Minibinder design against Prefoldin subunit 3 from Chloropicon

Target sequence: MASSEAKNMVKLPPVEFIDDVDKYMKDKKPDEVLGQLQEKFQTFKLLESRLLQSRARMLGKVPHIEKAIEMVMLLVEKESSSEQITVDFELSDHVYTKATINKGTQNVYLWLGANVMVEYSLEEAKGLLEQNKINANQNIANHEKDLNFVRDSITTLEVSMARVYNWDVMQRASAKGGSK

Starting binder: MRRVIRLPPSSSWIPPPAVAVPVDADGGELLLLVFPDDDGGFTAYLYDPDDPDEIYAVFRPRR

Backbone model:
Amino acid sequence: MASSEAKNMVKLPPVEFIDDVDKYMKDKKPDEVLGQLQEKFQTFKLLESRLLQSRARMLGKVPHIEKAIEMVMLLVEKESSSEQITVDFELSDHVYTKATINKGTQNVYLWLGANVMVEYSLEEAKGLLEQNKINANQNIANHEKDLNFVRDSITTLEVSMARVYNWDVMQRASAKGGSK
Amino acid sequence: MRRVIRLPPSSSWIPPPAVAVPVDADGGELLLLVFPDDDGGFTAYLYDPDDPDEIYAVFRPRR
């Protein structure tokens, strides 16, 4: 599958579903097969954990982007109306003053990381924040797609391990009991 | 020329502000640091970039 979305997908081989356990286990050692399946299982569980953490980080960023957009849009709206924005704040217990967004305020500072904020015009900030929101939402969607694949693979591995284990138990029971 | 502000390390920017807006307050020009709240609102602080030890608290506006 060759699409631009595929570049960001986890490229793990599909987990083999063991449809016919008897045929699959022919000339194979159960301990070795179970060991290999358990190793794959642990790999997918680690990947699931990393994907969940990455998705959680992006979900945490979305409220910050949305609030920044809200504030920028408020400033754009008030600039059109020439209305000043006044905010009350507390200097100390029971002492208040007002902060007024200056008449010529057409710039904001956006957080870029490492304790750095950079000045942008309202128009630049709006465009940058809208793109950041699109990118964050796309990243979240990609993570959910990858999580679905990983979780399906984990379920397949669990079933396969159980079937191989049960096959081994039955083989040992058959050898012990013999024909009669 | 694009202005850049470097904030000193502080627990006040963990998590970081979403946006900072220049404001006129108390006879000077300060920055209004806007932080989103869990309930869809926001909290804002007044910050003096020329005196990094000066941070003021602001009530949540209900707008």

All structures and outcomes here were computed from models of the interface, not measured.

Variant 1. The mutations were I5L, W13V, V19L and D24T. Binder I5 and D24 had paired with the target's backbone, W13 had rested on target W111, and V19 on target A68, M71, V108 and L110. Predicted affinity was lower, so the starting binder remained the current lead. Both pairings survived, but V13 lost W111 and L19 kept only M71 and V108. Reduced hydrophobic burial may have contributed.

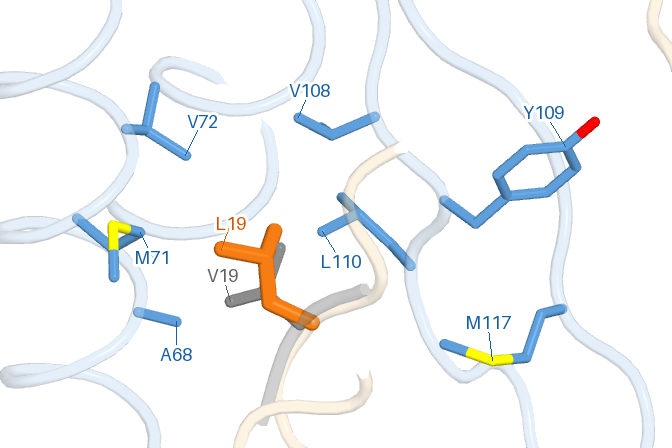
V19L near target A68, M71, V108 and L110, with the old side chain gray, the new one orange and target residues blue. Here and below, any dashes link polar atoms that lie close in one sampled model; a bond that most other predictions lack is treated as absent in the text.

Variant 2. R3L, L7V, P17A and V21F changed residues touching, respectively, target Y109 and E119, N115 and M117, W111 and M117, and L75 and I101. The result was a large predicted loss, with no reliable binding pose. Phenylalanine may have crowded valine's site, but the cause was unresolved.

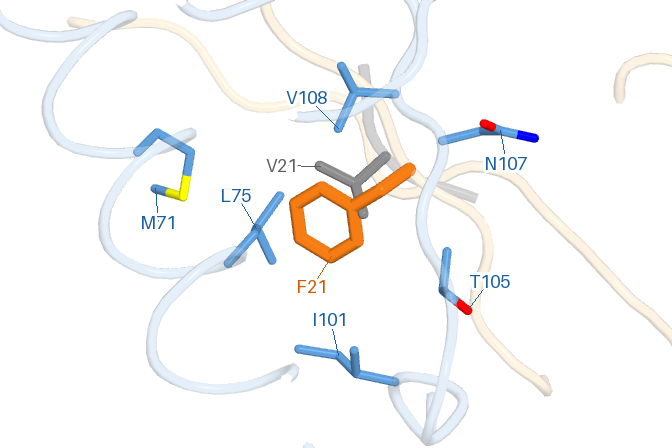
V21F near target L75 and I101.

Variant 3. I5L, A18D, D24S and P36L altered both backbone-pairing residues from variant 1, plus A18 and P36, which lay against the target helix around H64. The set was computed to be unfavorable. D18 and the L36 backbone hydrogen-bonded to target H64, but binder W13 left target W111 and binder G40 lost its bond to target K67. These mixed changes gave no clear explanation.

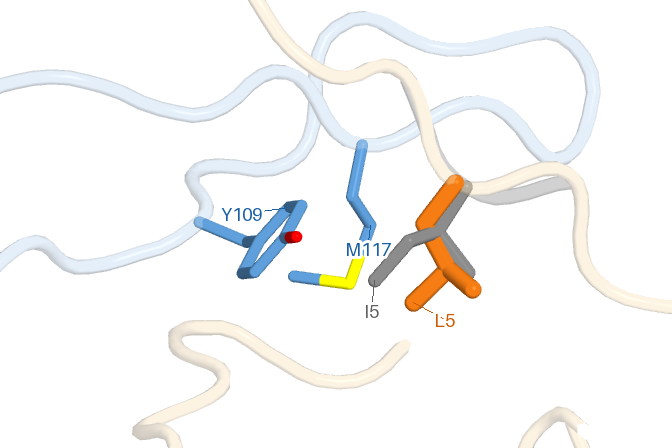
I5L near target Y109 and M117.

Variant 4. L7Q, A18Q, V19L and F42Q replaced nonpolar residues touching target M117, H64, M71 and K67, respectively. They were expected to reduce affinity. Q18 bonded to the backbone of target H64 and L19 reached target V72, but Q7 no longer covered target M117. The polar glutamines may have repaid their burial poorly.

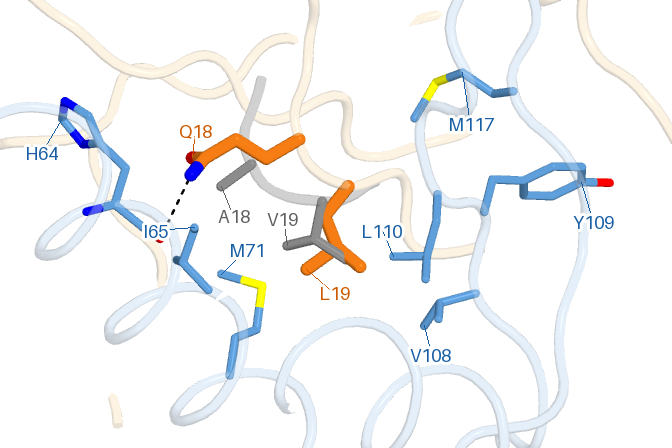
V19L and A18Q near target H64, M71 and V108.

Variant 5. This combined P8H, V21L, L31N and F42G. P8 had grazed target N115, V21 had met target L75 and I101, L31 target Y109, and F42 target K67. Predicted affinity was much lower, and the binder could not be placed reliably. Removing large hydrophobic side chains from two strands may have weakened the binder's own sheet.

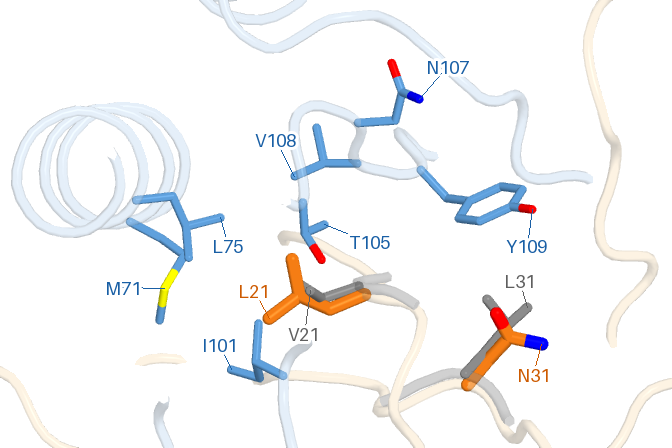
V21L and L31N near target L75, I101 and Y109.

Variant 6. The mutations were M1Q, R6M, D24P and F42L. M1 and R6 had been peripheral, D24 had paired with target T100, and F42 had leaned on target K67. The combination was predicted to be harmful. L42 kept its contact, but P24 lost the pairing, probably because proline lacks a backbone NH and fits poorly into strands.

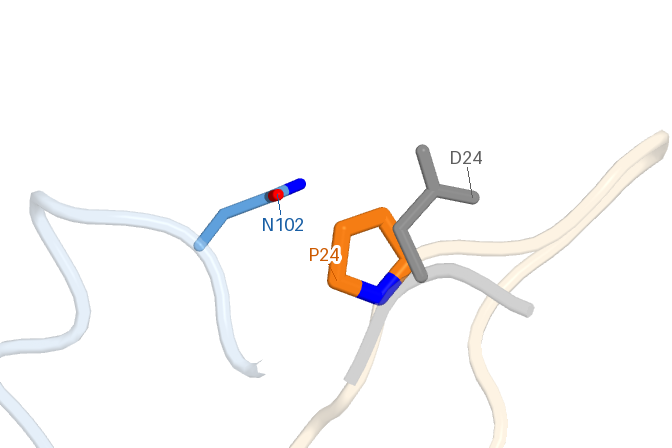
D24P near target N102, with the old binder overlaid on the new pose.

Variant 7. R3L, V4M, A20V and A25L came next. R3 and A20 had paired with target E119 and Y109, V4 had brushed target V116 to V118, and A25 had touched target A99. The predicted loss was large, and no dependable pose emerged. As in variant 2, R3L removed a positive charge beside target E119, while the branched V20 may have obstructed strand pairing.

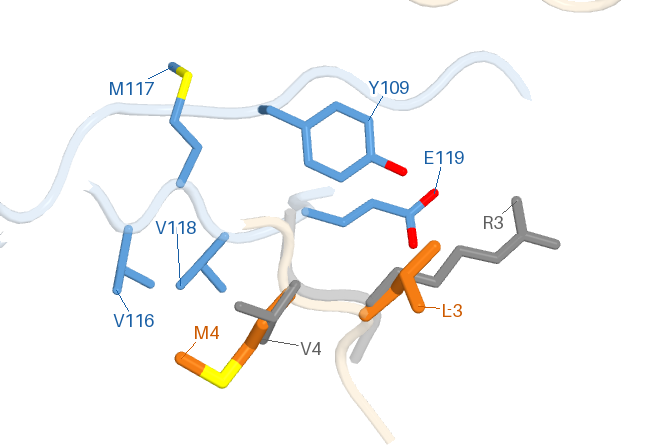
R3L and V4M near target Y109, V118 and E119.

Variant 8. This variant carried R6N, P17L, A20W and V23H. R6 had made little contact, P17 and A20 had shared target M117, and V23 had covered target A99 to I101. The changes were computed to be strongly unfavorable, leaving the binding mode uncertain. Tryptophan was plausibly too large for position 20, though the other mutations could also have mattered.

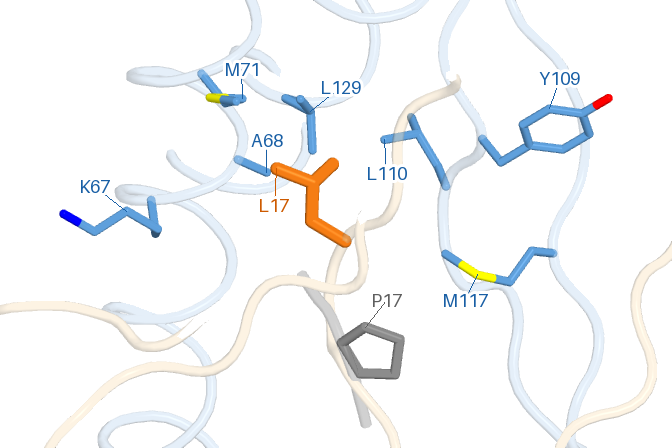
P17L near target L110 and M117, overlaid on the earlier design's pose.

Variant 9. L7Y, A18Y, D26S and P36G changed L7 beside target N115 and M117, A18 and P36 on the target helix, and the largely free D26. Predicted affinity was about the same, and the current lead stayed. Y18 spread across target H64, K67 and A68, and Y7 added backbone pairing with target V116. These gains perhaps offset G36 leaving the helix and binder W13 and P17 leaving target W111.

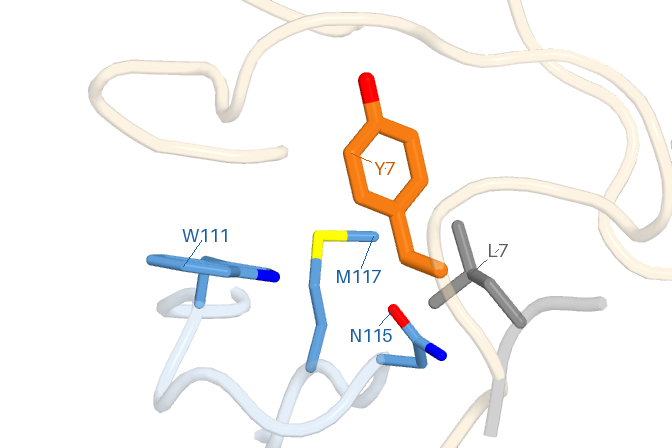
L7Y near target W111, N115 and M117.

Variant 10. A18D, V19L, A20G and P36Y were made together. A18 and P36 had touched target H64, V19 had sat between the target's helix and sheet, and A20 had paired with target Y109. This gave a predicted gain and became the current lead. Y36 lay along target H64, K67 and A68, hydrogen-bonding to H64 and the K67 backbone. L19 reached target V72, G20 kept its pairing, and binder L33 took over alanine's contact with target M117. A18D and V19L had appeared in unfavorable variants, so Y36 and G20 were likelier contributors, though neither was isolated.

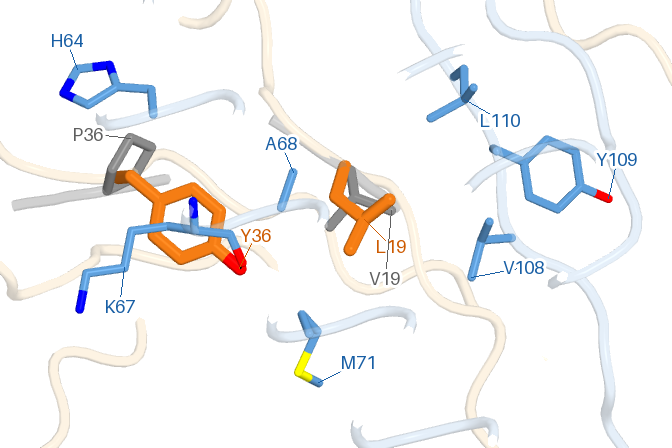
V19L and P36Y near target H64, K67, A68 and M71.

Variant 11. R2A, V21W, Y36Q and D37Q were applied to the new lead. R2 had formed a salt bridge with target E124, V21 had touched target I101, Y36 had covered the helix, and D37 had grazed target H64. They were expected to reduce affinity sharply, and no trustworthy pose was found. Losing the charge pair and aromatic ring, or again enlarging position 21, could each have been responsible.

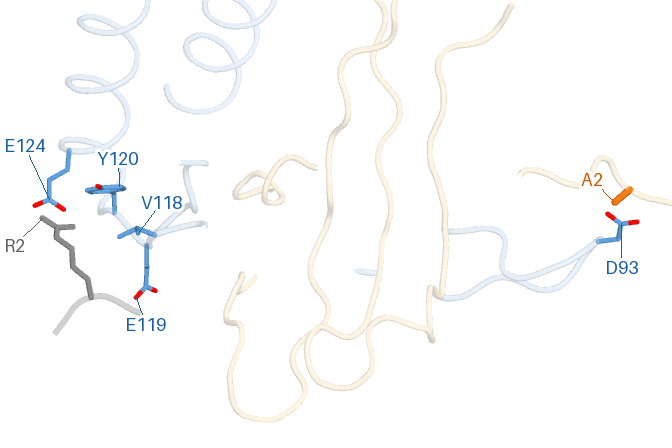
R2A near target V118, Y120 and E124, overlaid on the earlier design's pose.

Variant 12. The mutations were V4I, P17A, D26L and L33Y. V4 had touched target V118, P17 target W111 and M117, and L33 target M117, while D26 had skirted target T97 and K98. Predicted affinity was far lower, without a convincing pose. Every replacement of P17 had accompanied this result, suggesting that its rigid ring helped shape the binder's loop.

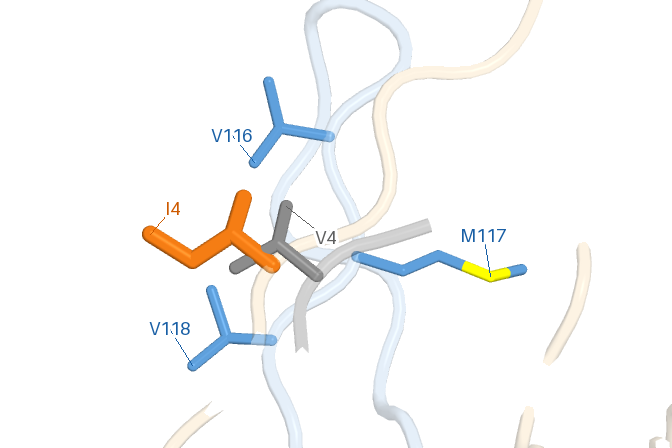
V4I near target V116, M117 and V118.

Variant 13. I5L, D24T, L32I and A44L changed the residues paired with target M117 and T100, along with L32, which contacted target F89, and A44, which hardly reached it. The set was computed to be favorable and was carried forward as the current lead. L5 and T24 preserved their predecessors' contacts, I32 added target V87, and L44 settled against target F89. Since I5L and D24T were also in the unfavorable variant 1, fuller hydrophobic packing around F89 was the likelier reason.

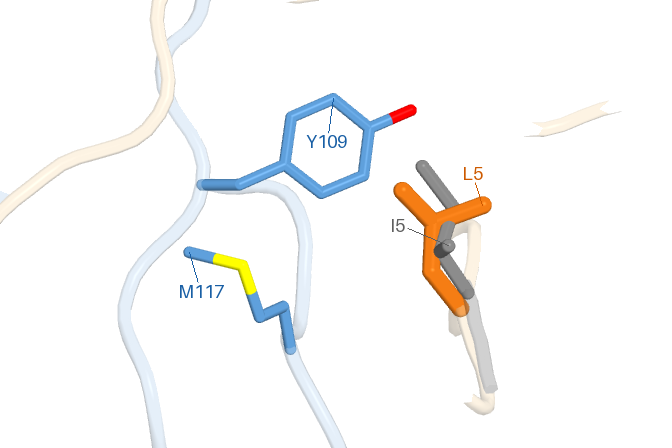
I5L near target Y109 and M117.

Variant 14. This combined G20S, T24S, Y36F and A57I. G20 and T24 had paired with target Y109 and T100, Y36 had bonded to the backbone of target K67, and A57 had touched target F89. A large predicted loss followed. F36 still covered the helix but, lacking the hydroxyl, lost the K67 bond. S20 pressed on target Y109, I57 extended to target E90 and L91, and binder W13 left target W111. The missing bond and crowding at position 20 may have outweighed the added packing.

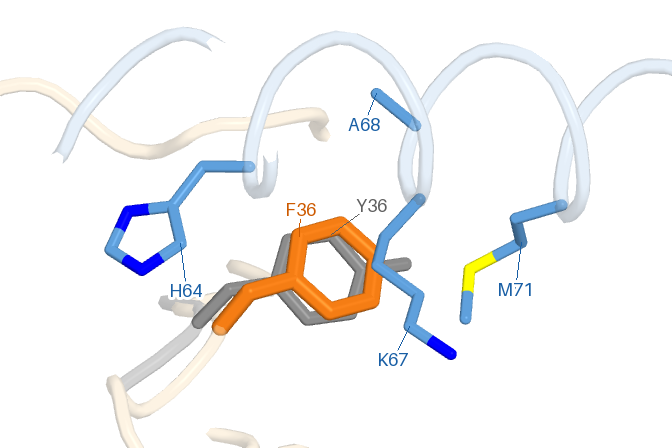
Y36F near target H64, K67, A68 and M71.

Variant 15. The mutations were D18S, L33D, L46M and Y56F. D18 and Y56 had lightly touched target H64 and L91, respectively, while L33 had covered target M117 and L46 target F89. They were predicted to be very harmful. S18 paired with the backbone of target W111, and M46 and F56 gained packing, but D33 abandoned target M117 and binder W13 left W111. A charge facing a hydrophobic methionine was the most plausible cost.

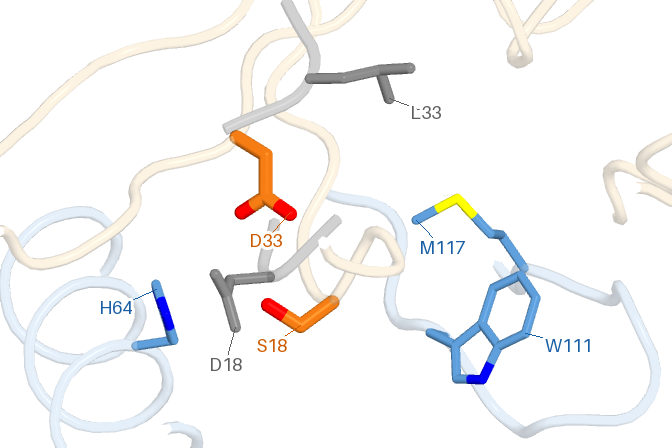
D18S and L33D near target H64, W111 and M117.

Variant 13 was the best design overall, with a confidently modelled interface and much higher predicted affinity than the starting binder. It combined the mutations of variants 10 and 13.

Final binder: MRRVLRLPPSSSWIPPPDLGVPVTADGGELLILVFYDDDGGFTLYLYDPDDPDEIYAVFRPRR

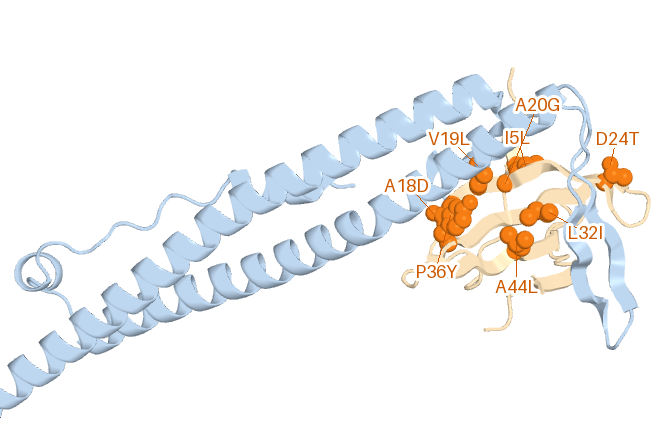
The final complex, with the target pale blue, the binder pale orange and side chains that differ from the start as orange spheres.

The predictions favored a binder that paired with the target's strands, through binder positions 3, 5, 20 and 24 against target E119, M117, Y109 and T100. Hydrophobic side chains surrounded this pairing: binder L19 on target M71, V72 and V108, L33 on target M117, I32 and L44 on target F89, and W13 and P17 on target W111. Tyrosine at binder position 36 suited the target's H64 to A68 helix, and arginines at 2 and 3 complemented target E124 and E119.

Because mutations always came in groups, individual preferences remained inferences. The predictions favored keeping P17 and V21, and avoiding anything larger than alanine at position 20, proline at 24, and polar replacements for L31 or L33.